User: A lysine sits just past a short helix on my target, a DUF1971 domain-containing protein from Endozoicomonas, and an antibody Fv is modelled against that face.
Target: MNTLPEHVSAYKKTKLFTSECCPAAFIKEHSTAEGVWGVLHITKGGLVFCDDETGEDTSLTEGEQAVIAPAMRHHLKLEGYAEFFVEFYR
Starting Fv: VH: QVQLVQSGAEVKKPGASVKVSCKASGYTITEYDMSWVRQAPGQGLEWMGWILLEFEMISYNQKLQGRVTMTTDTSTSTAYMELRSLRSDDTAVYYCARDLDDPSGALGYWGQGTLVTVSS VL: DIVMTQSPDSLAVSLGERATINCKSSQSLYFSNFKKNYLTWYQQKPGQPPKLLIYWASTRASGVPDRFSGSGSGTDFTLTISSLQAEDVAVYYCQSNKLSPSTFGQGTKLEIK

The two are predicted to dock like this:
């Protein structure tokens, strides 16, 4: 799992999404924009964070998070109910 | 009215780069996926990638081997697609396209296309 | 990658008759969270960009005439034109939007018999 470097600062966060109402982009392989870090926050339920670089899947539940490095290809698996948002740093 | 107006035709030599512009009007460019699709003469459609800056998302077709960069200038409402290290088989019409307000990924709005010819 | 295979490659149909174009995907396009299939149909006339016809396998896009319909699920999909009109002469493409890369079928050329 990646860690957020000390030199970046938060500048944007998304609204709260649910596994039943979110952009389909989350479930397709994608990366953050150039130079942008993301922190995925799970606020309810759970989902699977899929690292498309390594093929490793990580189950995340309420209160857990994943750090998304710039250019890191990934997607989410929405197997059950989840609530989540993303915070962006640069 | 949503409109996507692309830059004019280009002729390039192998090894050069091309940057195609797509000026968007009638909506806020960062709020919807902008996709790029190309079509070689007499051939079918090939997806190149999409960008959705509202959520800082980008996806590229890995078959392009990292030769493509998609950017957006929000001050001019203009999307750009740059293809580097051009080969003769990159000769195609390049389209920008915007999705519907719907998670299907369906491309509801298309630019007029930009012919890029790569020849020695 | 999901491979999209259309059949036939070309088709000639008399005015007013039914035209049927098939599209098969190498993997299921069904997404259980939305209970929908990631299958889209486009029409492309010579010298023009593609035009959206059908999304979610069966939902007609705004402004598309009733004679166009989409059906199917999983890996097998069909575009039907119930009563062919002269302006329907075009190449038709299916597209998968389930995985990256998004992929298109090879196209089906529709002509008047």
């Amino acid at each position: 799992m990646n860690t957020l470097p000390e030199h970046v600062s938060a500048y944007k966060k998304t609204k709260l999404f649910t596994s039943e109402c979110c952009p389909a982009a989350f479930i397709k392989e994608h990366s953050t924009a150039e130079g942008v870090w993301g922190v995925l926050h799970i606020t309810k339920g759970g989902l699977v964070f899929c690292d498309d670089e390594t093929g490793e899947d990580t189950s995340l539940t309420e209160g857990e998070q994943a750090v998304i490095a710039p250019a890191m290809r990934h997607h989410l698996k929405l197997e059950g109910y989840a609530e989540f948002f993303v915070e962006f740093y640069r | 009215q949503v409109q996507l107006v692309q830059s004019g035709a280009e002729v390039k030599k192998p090894g050069a780069s091309v940057k195609v512009s797509c000026k968007a009007s009638g909506y806020t460019i960062t709020e919807y996926d902008m996709s790029w699709v190309r079509q070689a003469p007499g051939q079918g459609l090939e997806w190149m990638g999409w960008i959705l800056l509202e959520f800082e998302m980008i996806s590229y077709n890995q078959k392009l081997q990292g030769r493509v960069t998609m950017t957006t200038d929000t001050s001019t409402s203009t999307a750009y697609m740059e293809l580097r290290s051009l080969r003769s088989d990159d000769t195609a019409v390049y389209y920008c396209a915007r999705d519907l307000d719907d998670p299907s990924g369906a491309l509801g709005y298309w630019g007029q296309g930009t012919l890029v010819t790569v020849s020695s | 990658d999901i491979v999209m295979t259309q059949s036939p490659d070309s088709l000639a149909v008399s005015l007013g008759e039914r035209a049927t174009i098939n599209c098969k995907s190498s993997q299921s396009l069904y997404f259980s969270n939305f209970k929908k299939n990631y299958l889209t149909w486009y029409q492309q006339k010579p010298g023009q960009p593609p035009k959206l016809l059908i999304y979610w396998a069966s939902t007609r896009a705004s402004g598309v005439p009733d004679r166009f319909s989409g059906s199917g699920s999983g890996t097998d999909f069909t575009l039907t034109i119930s009563s062919l009109q002269a302006e329907d002469v075009a190449v038709y493409y299916c597209q998968s939007n389930k995985l990256s890369p998004s992929t298109f079928g090879q196209g089906t050329k529709l002509e008047i018999k």
How should I read the substitutions?

Model: All structures and binding effects here are computed predictions, not measurements. Binder residues carry HC or LC for heavy or light chain, numbered sequentially along each. Residues without a prefix, such as that lysine, K28, are the target's. Each variant is built on the best design so far and compared with it.

User: HC G105, in CDR-H3, only grazes K28. What does HC G105E do?

Model: Computed binding goes up sharply, making this the best design so far. The glutamate lies against A24 and K28 and forms a salt bridge with the lysine, while LC F34 reaches E20 and I27. Both filling the space beside the helix and pairing the charge may help.

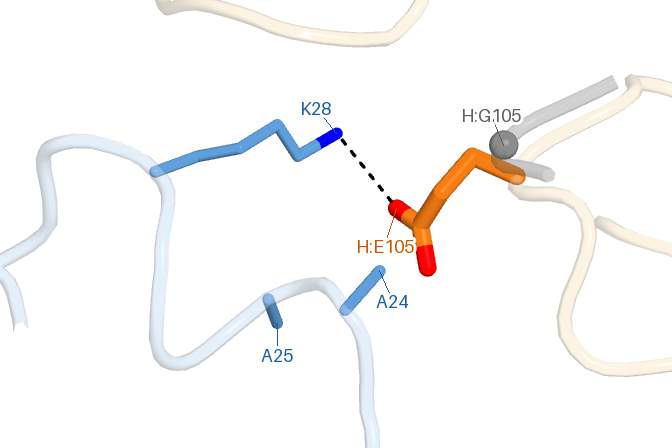
HC G105E near A24, A25 and K28, with the old side chain gray, the new one orange and target residues blue. Throughout, dashed lines are the polar contacts of just the one model drawn; the text follows the consensus of the predictions, so the two can differ.

User: HC S59 hydrogen-bonds to the E29 backbone and touches H30, while LC L99 skims K28. What about HC S59P + LC L99T?

Model: The variant is predicted to bind far more weakly and is dropped. The Fv sits differently, with the proline at F17 and P23 and the threonine at L16. Proline cannot donate a hydrogen bond, which may matter, but either substitution could be responsible.

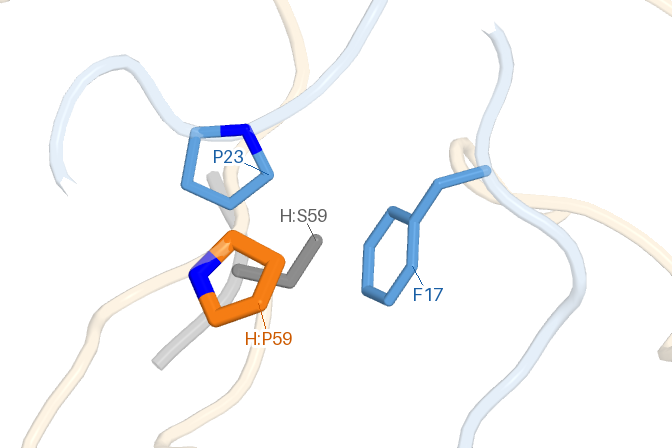
HC S59P with F17 and P23, the old binder overlaid on the new pose.

User: HC L53 makes a backbone hydrogen bond to K12, and LC N33 brushes S19, E20 and L78. And HC L53P + LC N33F?

Model: Computed binding goes down steeply, so neither is kept. The K12 bond survives and the phenylalanine meets S19 and L78, though LC F34 leaves E20. These contacts don't explain so large a drop.

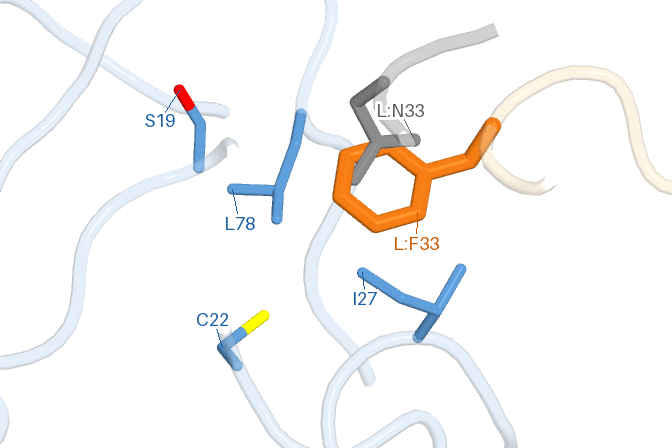
LC N33F with S19, C22, I27 and L78.

User: HC F55 rests on T14, F17 and P23, and LC K98 is at the fringe of K28. How does HC F55Y + LC K98L fare?

Model: It is predicted to bind more tightly, and both carry forward. Tyrosine keeps the same partners, leucine covers A24, I27 and K28, and HC D33 gains a salt bridge to K28. Removing a positive charge beside the target's lysine plausibly helps, though the pair shares the credit.

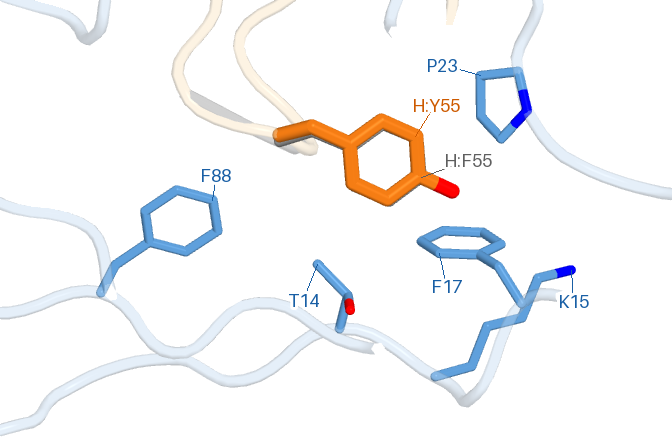
HC F55Y with T14, K15, F17, P23 and F88.

User: HC D33, in CDR-H1, now pairs with K28. What happens with HC D33E?

Model: Computed binding goes up, giving a new best design so far. The salt bridge remains, and the longer side chain may reach the lysine with better geometry.

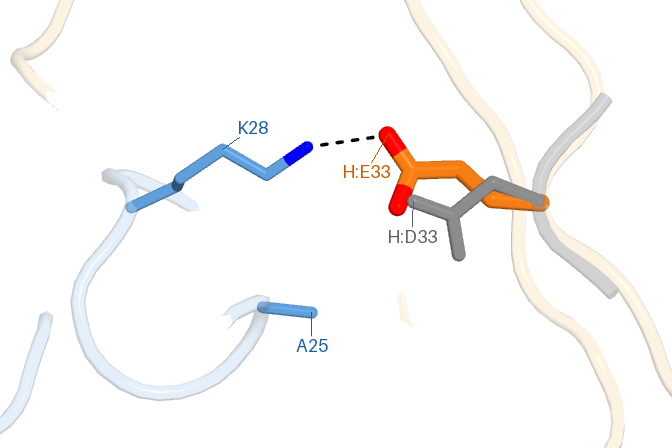
HC D33E beside A25 and K28.

User: HC E105 touches A24 and forms its own salt bridge with K28. What about HC E105T?

Model: Computed binding hardly moves, and glutamate stays. Threonine only grazes A24, and LC F34 trades C22, A24 and I27 for E20. With HC E33 pairing with K28, the bridge from CDR-H3 may be dispensable.

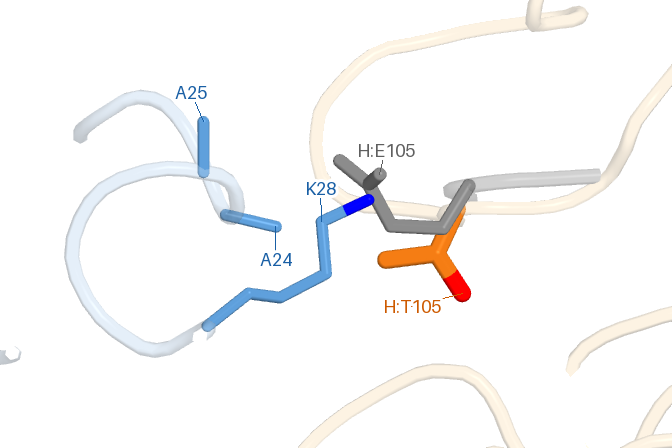
HC E105T with A24, A25 and K28.

User: LC N33, in CDR-L1, now leans on L78. And LC N33M?

Model: The variant is predicted to bind about as well and is not adopted. Methionine also meets L78, while LC F34 loses C22. Extra hydrophobicity seems to earn little at this edge.

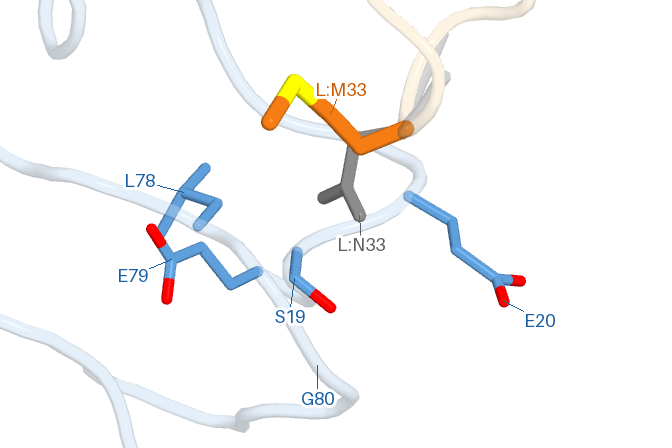
LC N33M among S19, E20, L78, E79 and G80.

User: LC Y38 makes glancing contact with A24. What does LC Y38F do?

Model: Computed binding holds steady, so tyrosine remains. The ring is still marginal to A24, and contacts from HC E105 to K28 and LC F34 to C22 loosen. The hydroxyl appears unimportant.

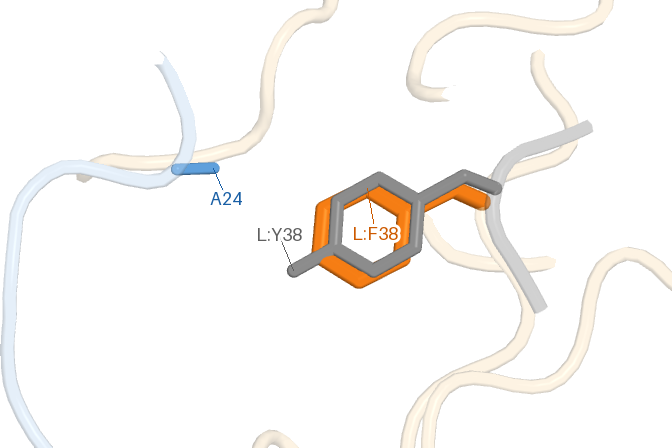
LC Y38F next to A24.

User: LC S100, in CDR-L3, touches E29 and hydrogen-bonds to its backbone. How about LC S100T?

Model: There is no real change in computed binding, and serine stays. Threonine preserves both interactions, presumably because it also offers a hydroxyl.

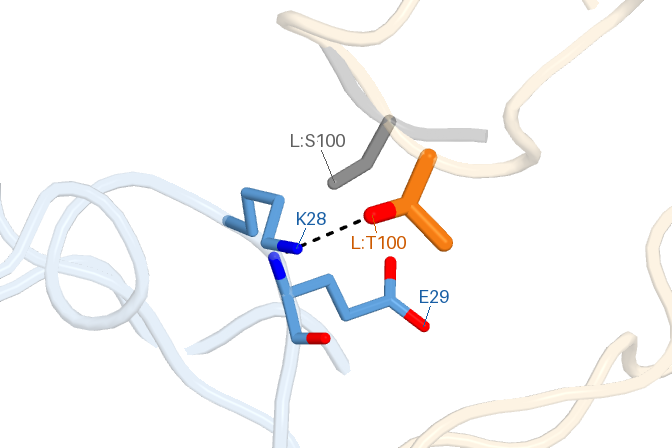
LC S100T with K28 and E29.

User: HC Y55, in CDR-H2, covers T14, F17 and P23. What if it reverts, with HC Y55F?

Model: Computed binding is about level, and tyrosine is retained. Phenylalanine covers the same patch, though HC Q62 loses a hydrogen bond to R73. This suggests the earlier paired gain owes more to LC K98L.

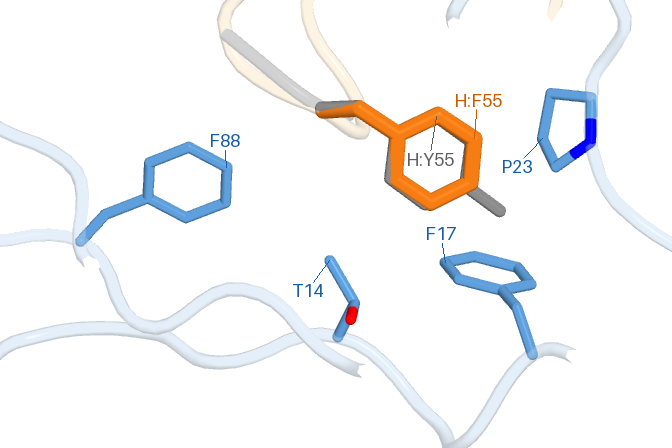
HC Y55F with T14, F17, P23 and F88.

User: And HC Y55Q, replacing that same ring on T14, F17 and P23?

Model: That variant is predicted to bind much more weakly and is discarded. Glutamine leaves the patch for V36 and a backbone bond with A33. HC L53 and HC E54 lose their bonds to K12, and HC E56 its bond to A33. An aromatic ring probably holds the whole loop in register.

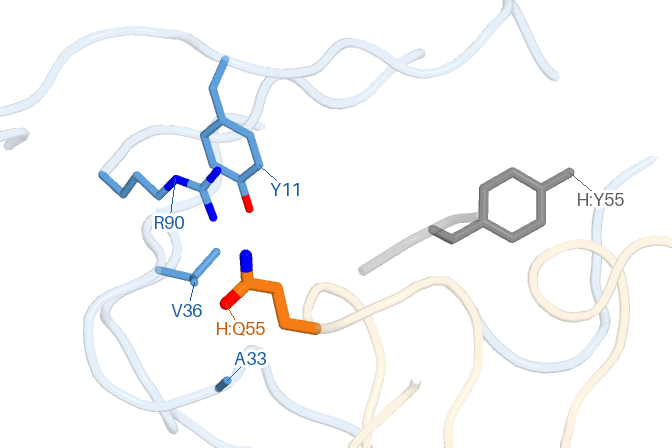
HC Y55Q with Y11, A33, V36 and R90, the old binder overlaid on the new pose.

User: HC L52 just reaches A25. What does HC L52F bring?

Model: Computed binding stays much the same, so leucine remains. The ring sits more fully against A25, but contact with so small a side chain apparently adds little.

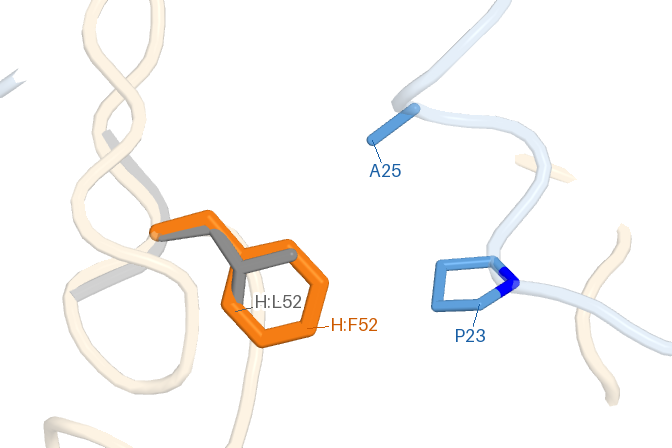
HC L52F near P23 and A25.

User: HC I58 hydrogen-bonds to S31 through its backbone. What about HC I58Q?

Model: It is predicted to bind about equally and is left aside. Glutamine keeps the backbone pairing and adds contact with T32 and A33, while HC E56 loses its A33 bond, HC S59 leaves H30 and HC Q62 eases off R73. The main chain probably matters most here.

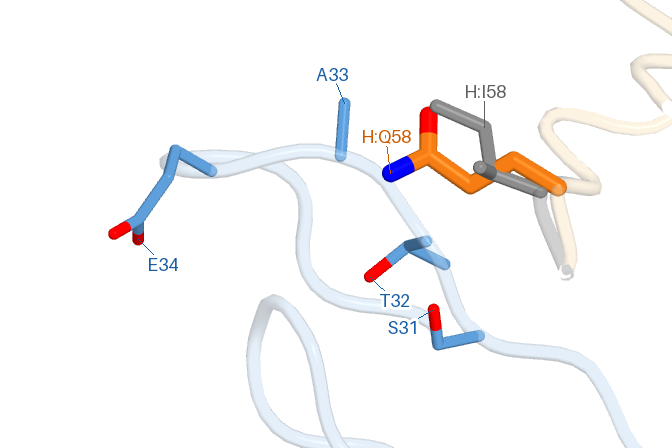
HC I58Q along S31, T32, A33 and E34.

User: LC L98 lies across A24, I27 and K28. And LC L98A?

Model: Computed binding is essentially unchanged, and leucine stays. Alanine only skims I27 and K28, while LC Y38 picks up A24 and LC F34 picks up E20. Being rid of the original lysine may count for more than leucine's bulk.

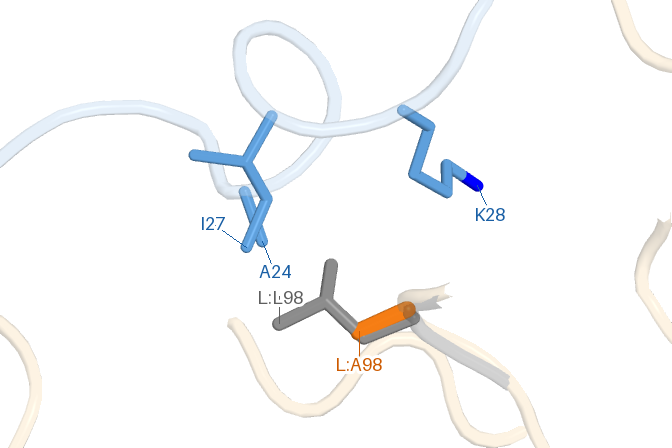
LC L98A with A24, I27 and K28.

User: HC M57 contacts A25, F26 and H30, and LC F31 contacts I27. How does HC M57I + LC F31A do?

Model: The pair leaves computed binding about where it was and is not kept. Isoleucine holds F26 and H30, alanine scarcely reaches I27, and HC Y55 gains F26. Hydrophobic contact around F26 persists, which may explain the tolerance.

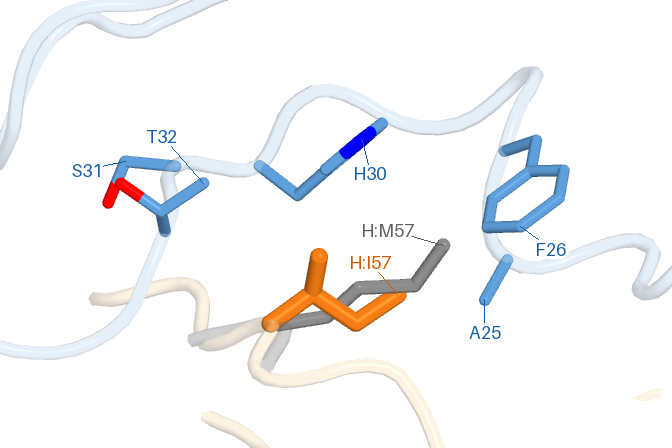
HC M57I with A25, F26, H30, S31 and T32.

User: HC P103, in CDR-H3, lightly touches A24. What happens with HC P103Y?

Model: Computed binding shows no clear shift, so proline remains. Tyrosine reaches C22, and HC D102 gains P23 and a backbone bond with A24. The contacts don't explain why these additions bring no benefit.

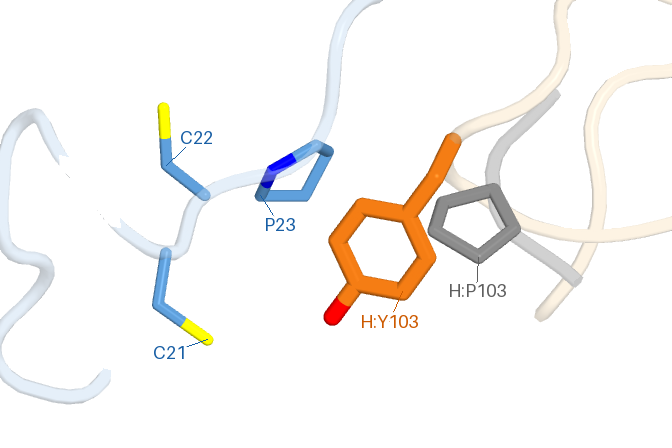
HC P103Y beside C21, C22 and P23.

User: HC E33 pairs with K28, while HC S59 bonds to the E29 backbone and touches H30. What about HC E33G + HC S59E?

Model: Computed binding goes down heavily, and both are dropped. Glycine makes no lasting contact, and the new glutamate sits against E29 without the hydrogen bond. HC W50 also loses H30. The missing salt bridge and the meeting of like charges are both plausible causes.

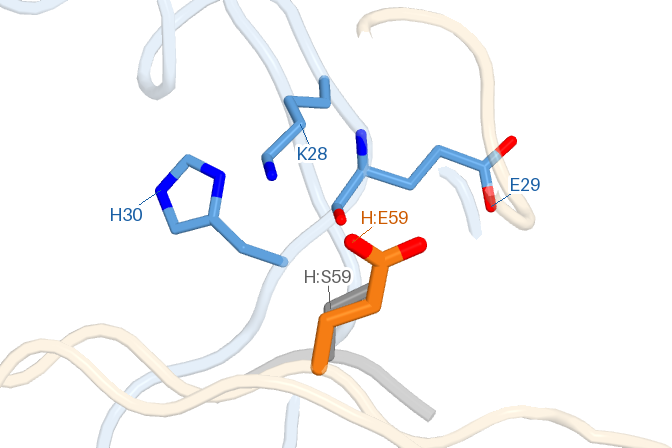
HC S59E with K28, E29 and H30.

User: HC E56 forms a salt bridge with K12, hydrogen-bonds to Y11 and the A33 backbone, and touches V36 and F88. LC F31 rests on I27. And HC E56Q + LC F31D?

Model: This variant is predicted to bind about as tightly and is not adopted. Glutamine keeps A33, V36 and F88 but gives up Y11 and K12, and aspartate hardly reaches I27. Shape and backbone pairing may matter more than charge at HC 56.

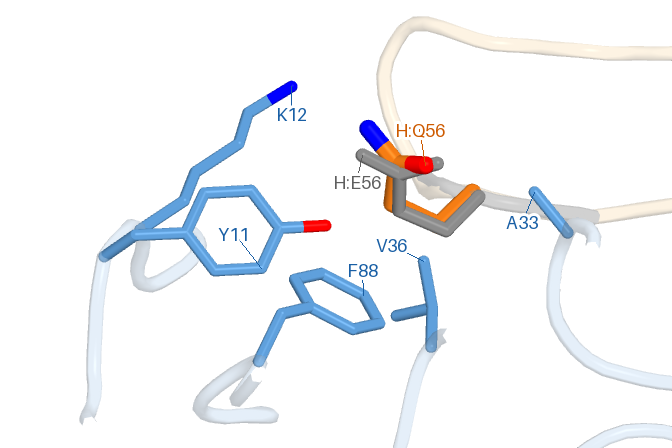
HC E56Q among Y11, K12, A33, V36 and F88.

User: Which design comes out best overall?

Model: The one carrying HC D33E + HC F55Y + HC G105E + LC K98L. It is predicted to bind far more tightly than the start, with a confidently modelled interface.
Final Fv: VH: QVQLVQSGAEVKKPGASVKVSCKASGYTITEYEMSWVRQAPGQGLEWMGWILLEYEMISYNQKLQGRVTMTTDTSTSTAYMELRSLRSDDTAVYYCARDLDDPSEALGYWGQGTLVTVSS VL: DIVMTQSPDSLAVSLGERATINCKSSQSLYFSNFKKNYLTWYQQKPGQPPKLLIYWASTRASGVPDRFSGSGSGTDFTLTISSLQAEDVAVYYCQSNLLSPSTFGQGTKLEIK

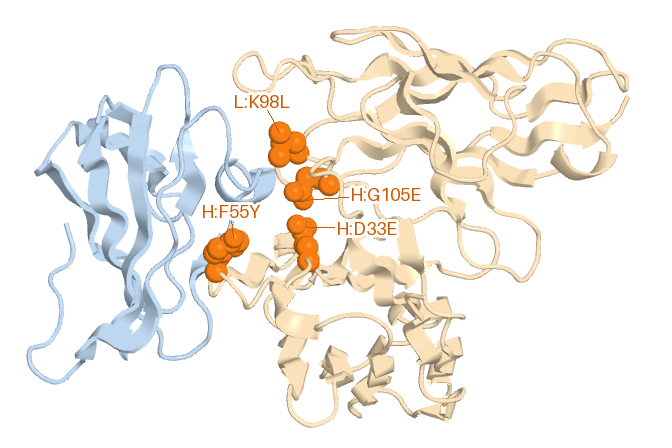
The final complex, with the target pale blue, the binder pale orange and side chains that differ from the start as orange spheres.

User: What does this target want from a binder?

Model: The predictions favor acidic, uncrowded pairing with K28: glutamate at HC 33, glutamate at HC 105 (though threonine serves once the other gains are in place), and a neutral residue at LC 98. They also favor an aromatic ring at HC 55 over T14, F17 and P23, a hydrophobic side chain at HC 57 against F26 and H30, and CDR-H2 backbone bonds to S31 and A33. Small hydroxyl residues at HC 59 and LC 100 suit the E29 backbone, while extra bulk at the edges earns little.

Avoid trading the HC 55 ring for a flexible polar side chain. Be wary, too, of proline at HC 53 or HC 59, phenylalanine at LC 33, threonine at LC 99, glycine at HC 33 and glutamate at HC 59, although each appears only in a pair predicted to bind far more weakly, so individual blame is uncertain.